The target is ribose 5-phosphate isomerase B from Enterocloster.

Target sequence: MKVAVGADFSAIARKNEVKAYLLENGYEVLDLGQNEGEDQLIYPEAAKRIALAVQSGEAERGIIFCGTGGGVSIMANKFRGVYCVASESMYTAFKMRQLNGANVLAMGKNVAGEQNTYEIVNMFLTTDFCQDFAPEREAFVSGLRRRMLEIEAENLK

Starting minibinder sequence: GGPDVAKGDRLLAEYAEVVEQFRKEIGKPSIKTSADVGRVFKKYAKLLNAIENKIEKLVMGSTELSKEEKQDINNRNAQGQQKFFDAIIAKQNQ

This is the structural model for those sequences.
């Protein structure tokens, strides 16, 4: 699985920690910055880079950091085919995958510590859409997601 | 009271017991890495999902349960789910 990672200027260190964690755990990583020495990358631009990589299929999933995760989540969700959830817990990371099929995780560097960040990232990357659902539940949840995609198509160019 | 209320009570008790087993296992000192935490979480999420499916089938399929009894079972199921969530948060806040 190829994972895009990104951060605004305020969260470079957290992005680098997660990149190292992902490489250690055998993931291929697309590092979209900000990196040291680049011009200041504000959160909408950081989110745009990740969203485009996921939208194009260059990366299967994305992980974005800023101070709280909120701004990057808002911005990433403006892109068709990108479904971003800000998560502060392993539970929501599991559910955003299991129920919603989210393909981008947003996190705040100030919201979760390093170990909690790795637990959330691991859960996001290892949970399948509809994981462990009975066929009837999978059909129902898939139907909800299809309706979400229809609403998206009606409202985003 | 009827058979379907008793079945609901047994499923909810089973749910609560599985949540308590999760709390004990996830709290063990040997559960250290993010992979260990994720593995234990998913083991119990799967067991709890199976019980939730039985509760949903009971509530949706029962002709014996009143509207109030169905709501009570659903509320108690939500309370059990909240306890599972609380145990995850407690682990993450260590």
């Amino acid at each position: 699985m190829k994972v895009a990672v990104g951060a605004d200027f305020s969260a470079i260190a957290r992005k680098n920690e997660v990149k190292a964690y992902l490489l250690e755990n055998g993931y291929e990583v697309l590092d979209l910055g900000q990196n040291e020495g680049e011009d200041q990358l504000i959160y909408p631009e950081a989110a745009k880079r990740i969203a485009l990589a996921v939208q194009s299929g260059e990366a299967e999933r994305g992980i974005i950091f800023c101070g709280t995760g909120g701004g990057v989540s808002i911005m990433a969700n403006k892109f068709r085919g990108v479904y971003c959830v800000a998560s502060e817990s392993m539970y929501t990371a599991f559910k955003m995958r299991q129920l919603n099929g989210a393909n981008v995780l947003a996190m705040g560097k100030n919201v979760a510590g390093e170990q909690n960040t790795y637990e959330i990232v691991n859960m996001f990357l290892t949970t399948d859409f509809c994981q462990d659902f009975a066929p009837e539940r999978e059909a129902f949840v898939s139907g909800l997601r299809r309706r979400m995609l229809e609403i998206e198509a009606e409202n985003l160019k | 009271g009827g058979p379907d209320v008793a079945k609901g009570d047994r499923l909810l008790a089973e749910y609560a017991e599985v949540v308590e087993q999760f709390r004990k296992e996830i709290g063990k000192p040997s559960i250290k890495t993010s992979a260990d935490v994720g593995r234990v979480f998913k083991k119990y999420a799967k067991l709890l999902n199976a019980i939730e499916n039985k509760i949903e089938k009971l509530v949706m399929g029962s002709t014996e349960l009143s509207k109030e009894e169905k709501q009570d079972i659903n509320n108690r199921n939500a309370q059990g789910q909240q306890k599972f969530f609380d145990a995850i948060i407690a682990k993450q806040n260590q």

All structures and effects on binding described here were predicted by computation, and none was measured.

## Variant 1: Lys32Ile + Gln92Phe

The starting binder served as the first reference. Its loop residue Lys32 only grazed target Gln115. Gln92, on helix 3, sat against target Ser89, Met90 and Asn116, hydrogen bonding to the Met90 backbone and, through its own backbone, to Asn116.

Making both positions hydrophobic gave a predicted loss. The variant could not be placed reliably on the target, so there were no new contacts to inspect. Phenylalanine cannot reproduce the hydrogen bonds of a glutamine side chain, but either mutation could have been responsible.

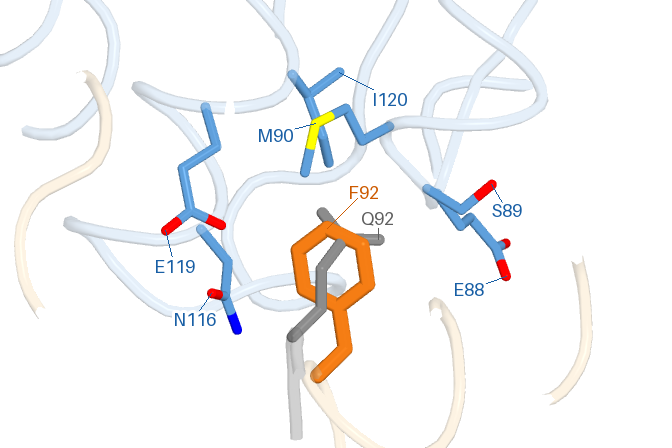
Gln92Phe near target Ser89, Met90 and Asn116, with the old side chain in gray, the new one in orange and target residues in blue. Dashes in these pictures mark polar contacts in a single prediction; the text follows the consensus of the predictions, so the two can differ.

## Variant 2: Phe41Val + Gln92Glu

Binder Phe41, on helix 2, lay against a hydrophobic patch of target Met90, Tyr91, Phe94 and Met123. It was shortened to valine, while binder Gln92, the partner of the Met90 backbone, became an acid.

Predicted affinity decreased, and again no dependable binding mode emerged. Valine may have been too small for the patch, and a glutamate side chain cannot donate a hydrogen bond as glutamine does. The two effects could not be separated.

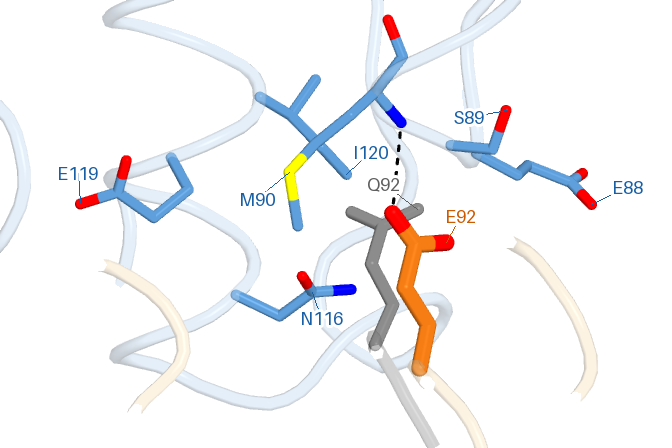
Gln92Glu with nearby target residues, including Glu88, Met90, Asn116 and Glu119.

## Variant 3: Phe41Met + Asn53Leu

Here a flexible methionine replaced binder Phe41 on the hydrophobic patch. Farther along helix 2, leucine replaced Asn53, which had only brushed target Ala134.

The pair produced a predicted loss, leaving the starting binder as the reference. The modelled complex was too uncertain for its contacts to explain why.

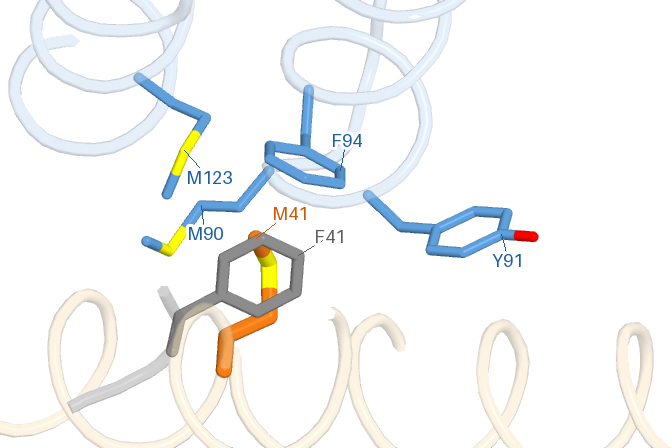
Phe41Met among target Met90, Tyr91, Phe94 and Met123.

## Variant 4: Asn49Thr

Binder Asn49, on helix 2, hydrogen bonded to the backbone of target Asp132 and leaned on Phe133 in the same loop.

Threonine brought a large predicted gain, and this variant became the reference. Thr49 hydrogen bonded to target Gln98 while packing against Asp132 and Phe133. Binder Asn53 now met target Phe133 and hydrogen bonded to Arg137, and binder Phe84 reached target Tyr91. Some contacts disappeared, including the bond from binder Lys42 to the backbone of target Thr126. With both a hydroxyl and a methyl group, threonine probably suited this partly polar, partly hydrophobic spot and helped its neighbours settle against the target.

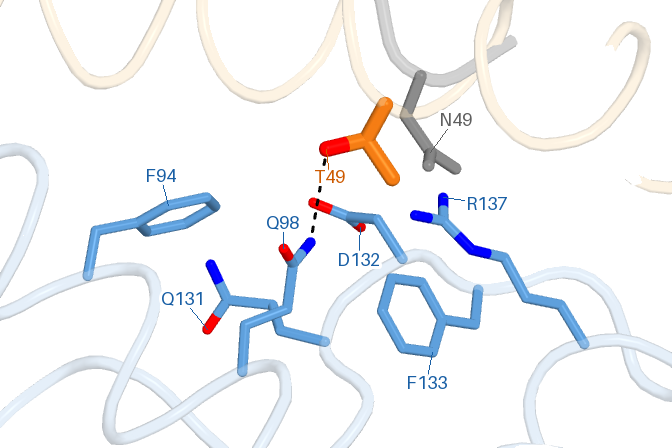
Asn49Thr with target Gln98, Asp132, Phe133 and Arg137.

## Variant 5: Ser34Val

In the new reference, binder Ser34, near the start of helix 2, contacted only target Gln115.

With valine, predicted affinity increased, and the mutation was carried forward. Val34 kept that contact and also lay against target Tyr118 and Glu119. Its branched hydrocarbon probably covered the tyrosine ring and the nonpolar stems of the neighbouring side chains better than a small hydroxyl could.

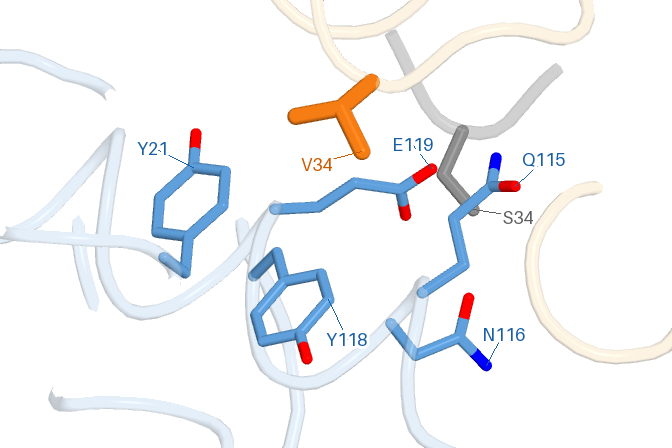
Ser34Val beside target Gln115, Tyr118 and Glu119.

## Variant 6: Lys32Gln + Phe41Met

The backbone of binder Lys32 now hydrogen bonded to target Gln115, and binder Phe41 still covered target Met90, Tyr91, Phe94 and Met123.

Changing both led to a predicted loss, so neither mutation was kept. Gln32 had no stable contact with the target, whereas Met41 touched the same residues as the ring it replaced. Binder Val34 lost target Tyr118, binder Val37 lost target Glu119, and a salt bridge from binder Glu52 to target Lys95 disappeared. Methionine may have filled the patch less snugly, although the missing loop bond could also have mattered.

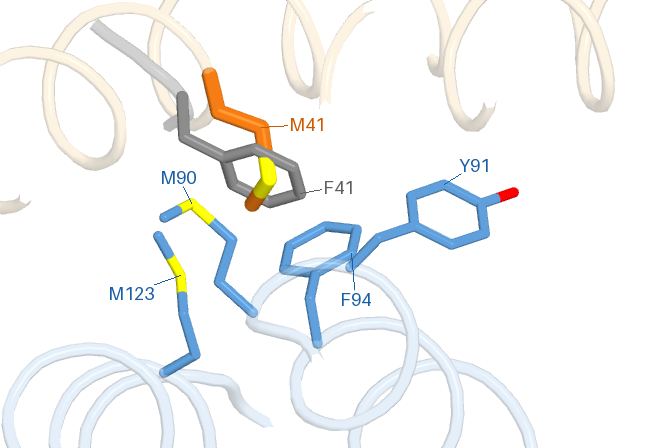
Phe41Met facing target Met90, Tyr91, Phe94 and Met123.

## Variant 7: Phe85His + Ile88Val

Both mutations fell on binder helix 3, where Phe85 rested on target Tyr91 and Ile88 on target Met90.

The result was a predicted gain, and both joined the reference. His85 stayed against Tyr91 and added a hydrogen bond to target Ser89, while Val88 touched both Met90 and Tyr91. Slightly smaller side chains may have let the helix fit this surface better, but neither mutation was tested alone.

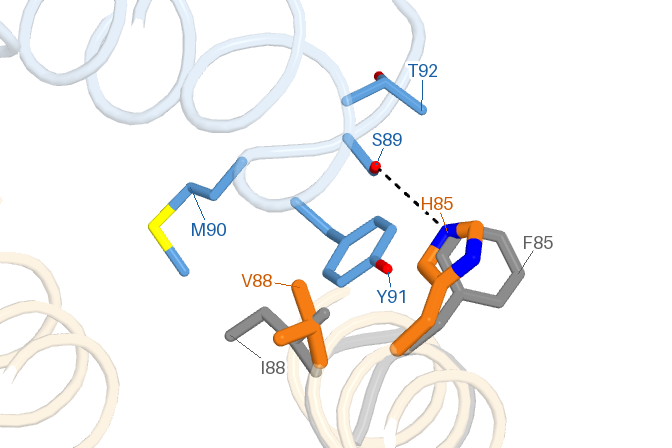
Phe85His + Ile88Val with target Ser89, Met90, Tyr91 and Thr92.

## Variant 8: Ile89Thr

Binder Ile89, also on helix 3, made only glancing contact with target Ser89.

Threonine left predicted affinity essentially unchanged and was not adopted. Thr89 had no consistent partner. Nearby, binder Gln92 traded a hydrogen bond to the backbone of target Glu88 for one to Glu119 and gained contact with Met90. Position 89 seemed too peripheral for its polarity to matter much.

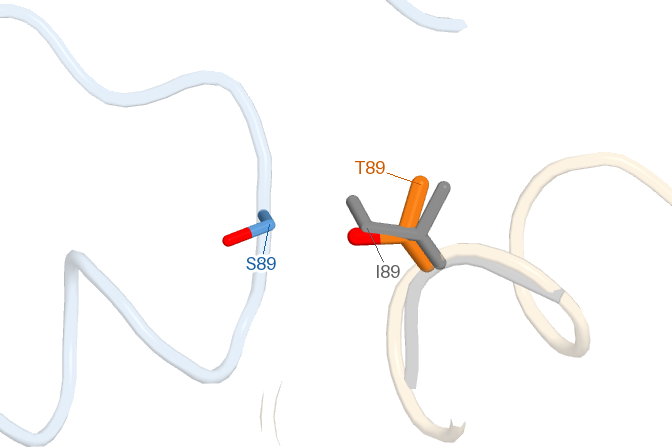
Ile89Thr next to target Ser89.

## Variant 9: Gln81Glu + His85Tyr

On binder helix 3, Gln81 scarcely reached target Tyr91 and Lys95, while His85 bonded to target Ser89 and lay against Tyr91.

The combination was predicted to be neutral, and the reference stood. Glu81 packed against Tyr91, hydrogen bonded to it and formed a salt bridge with Lys95. Tyr85 kept the Tyr91 contact but lacked the Ser89 bond. The changes may have cancelled, or these polar contacts may have been worth little, since forming them means giving up bonds to water.

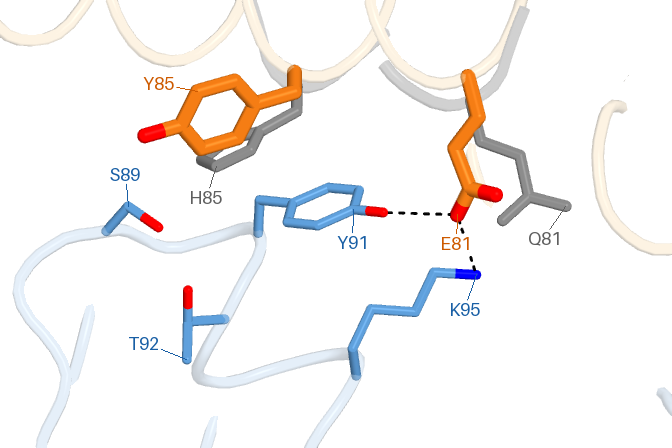
Gln81Glu + His85Tyr alongside target Ser89, Tyr91, Thr92 and Lys95.

## Variant 10: Lys42Arg

Binder Lys42, on helix 2, lay along target Met123 and hydrogen bonded to Thr126.

Arginine made no appreciable difference to predicted affinity, so lysine stayed. Arg42 made the same contacts, suggesting that either long, positively charged side chain could serve.

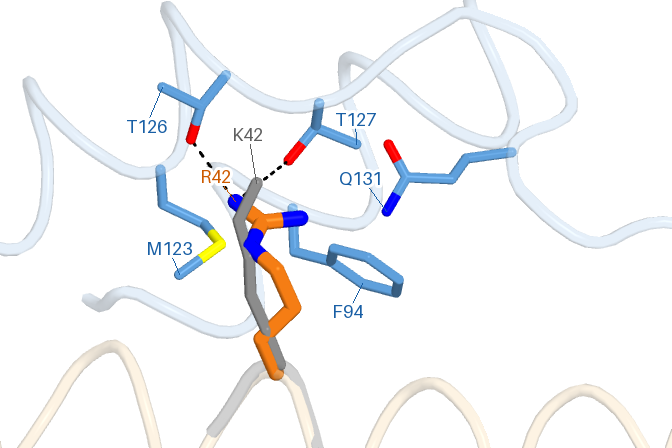
Lys42Arg near target Met123, Thr126 and Thr127.

## Variant 11: Thr49Asn

This mutation restored the starting residue at binder position 49, where threonine had bonded to target Gln98 and packed against Asp132 and Phe133.

Predicted affinity decreased, and Thr49 was retained. Asparagine returned to the Asp132 backbone and still touched Phe133, but made no bond to Gln98. Binder Asn53 lost its own bond to that backbone, and binder Glu52 lost its salt bridge to target Lys95. Together with variant 4, this suggested that threonine both engaged Gln98 and left the target loop accessible to Asn53.

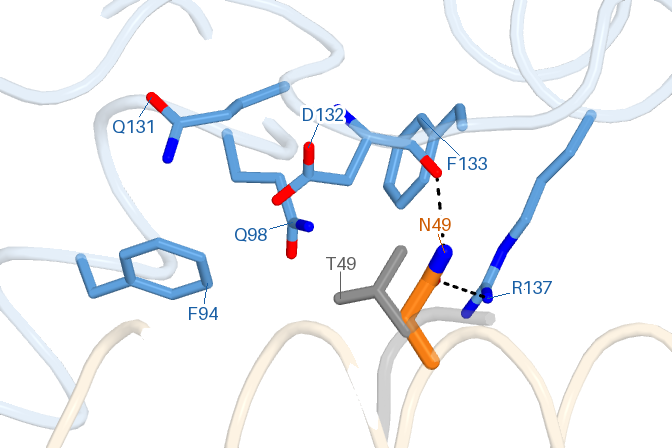
Thr49Asn with target Gln98, Asp132, Phe133 and Arg137.

## Variant 12: Lys32Thr + Gln81Phe

Binder Lys32 held target Gln115 through a backbone hydrogen bond, and binder Gln81 sat at the fringe of target Tyr91 and Lys95.

There was no clear predicted gain or loss, and neither mutation was carried forward. Thr32 preserved the backbone bond, which evidently did not require lysine. Phe81 only skimmed Tyr91, so the added ring probably buried little surface.

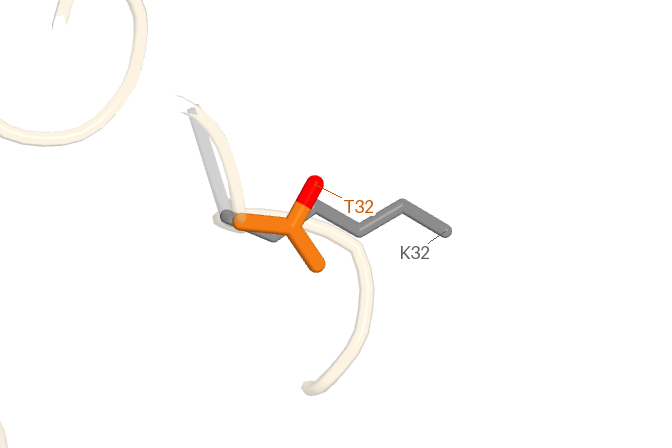
Lys32Thr, with no target residue close enough to be drawn.

## Variant 13: Lys32Val + Phe41Leu

Valine replaced binder Lys32, the loop partner of target Gln115, and leucine replaced binder Phe41 on the hydrophobic patch.

A predicted loss followed, and the reference was kept. Val32 made no lasting contact. Leu41 still touched target Met90 and Met123 but no longer reached the rings of Tyr91 and Phe94. Binder Val34, Val37 and Glu52 lost the same contacts as in variant 6. A broad aromatic ring probably spanned this patch best, although every replacement of Phe41 came with a second mutation.

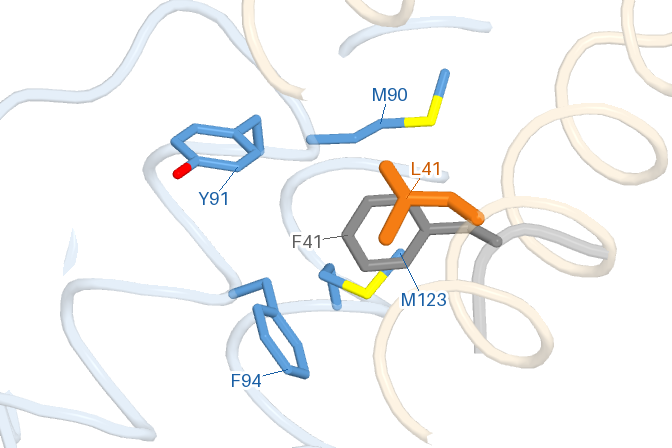
Phe41Leu among target Met90, Tyr91, Phe94 and Met123.

## Variant 14: Glu52Gln

Binder Glu52, on helix 2, formed salt bridges with target Lys95 and Arg137. Glutamine removed the charge while keeping much the same shape.

Predicted affinity held roughly steady, and Glu52 remained in the reference. Gln52 retained only a faint contact with Arg137. The salt bridges therefore seemed to contribute little, which made the broken Lys95 bridge an unlikely explanation for the losses in variants 6, 11 and 13.

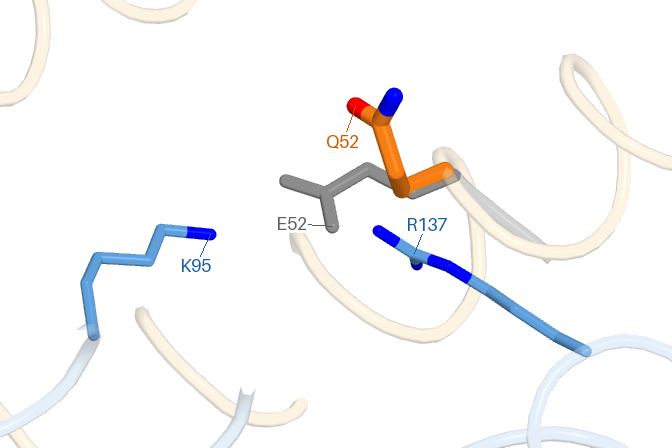
Glu52Gln with target Lys95 and Arg137.

## Variant 15: Gly38Val + Glu56Phe

These positions lay far apart on binder helix 2. Gly38 hardly touched target Met123, and Glu56 rested against target Arg137.

Together the mutations increased predicted affinity, and both entered the reference. Val38 packed against target Glu119 and Asn122, while Phe56 spread across target Glu136, Arg137 and Phe140. Valine probably filled space that glycine had left empty, and a phenyl ring can lie favorably against both arginine and another aromatic ring. How much each contributed was not resolved.

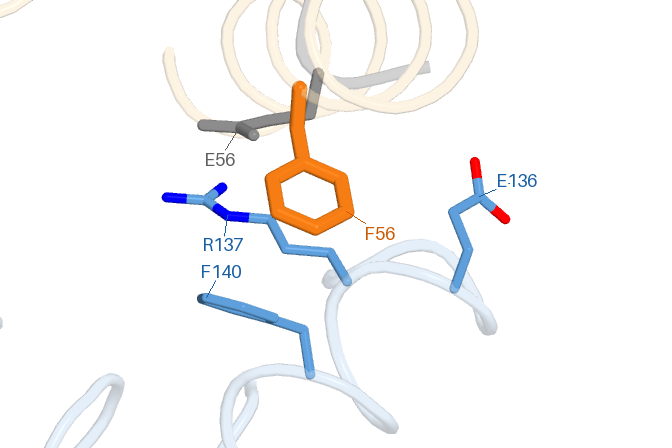
Glu56Phe beside target Glu136, Arg137 and Phe140.

## Variant 16: His85Met

Binder His85 hydrogen bonded to target Ser89 and rested on Tyr91.

With methionine, predicted affinity was about the same, so histidine stayed. Met85 kept the Tyr91 contact without the hydrogen bond, and binder Val88 picked up contact with Tyr91. The Ser89 bond thus appeared dispensable, a reason not to credit it with the gain in variant 7.

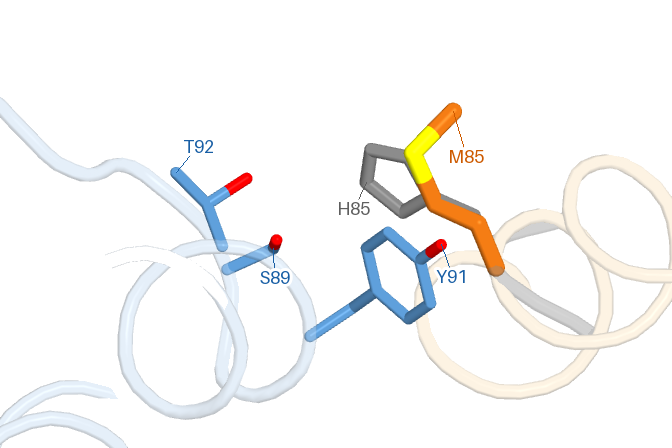
His85Met near target Ser89, Tyr91 and Thr92.

## The best design and what the predictions favored

Variant 15 was the best overall. It carried Ser34Val + Gly38Val + Asn49Thr + Glu56Phe + Phe85His + Ile88Val, with a large predicted gain over the starting binder and a confidently modelled interface.

Final sequence: GGPDVAKGDRLLAEYAEVVEQFRKEIGKPSIKTVADVVRVFKKYAKLLTAIENKIFKLVMGSTELSKEEKQDINNRNAQGQQKFHDAVIAKQNQ

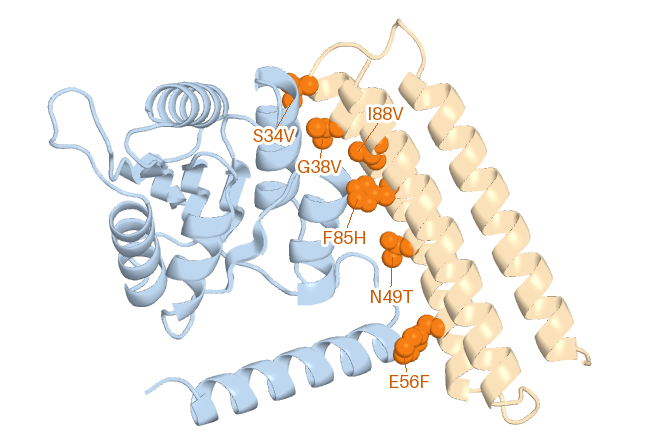
The whole final complex, with the target in pale blue, the binder in pale orange and side chains that differ from the start as orange spheres.

The predictions favored a binder whose helix 2 carried most of the interface, with Phe41 over target Met90, Tyr91, Phe94 and Met123. The clearest preference was for threonine over asparagine at binder position 49, between target Gln98 and the Asp132–Phe133 loop. Valine at binder position 34 helped on its own, while Val38 and Phe56 helped as a pair, extending nonpolar packing along the helix.

On binder helix 3, the predictions favored His85 together with Val88 against target Met90 and Tyr91, though methionine served about as well at 85. Binder position 42 accepted lysine or arginine, and the changes tried at 52, 81 and 89 brought no predicted benefit, even when they added a salt bridge.

The changes to avoid were a return to Asn49 and, less certainly because they were tested only in pairs, aliphatic replacements for binder Phe41, phenylalanine or glutamate in place of Gln92, and substitutions at 32 that gave up the backbone bond to target Gln115.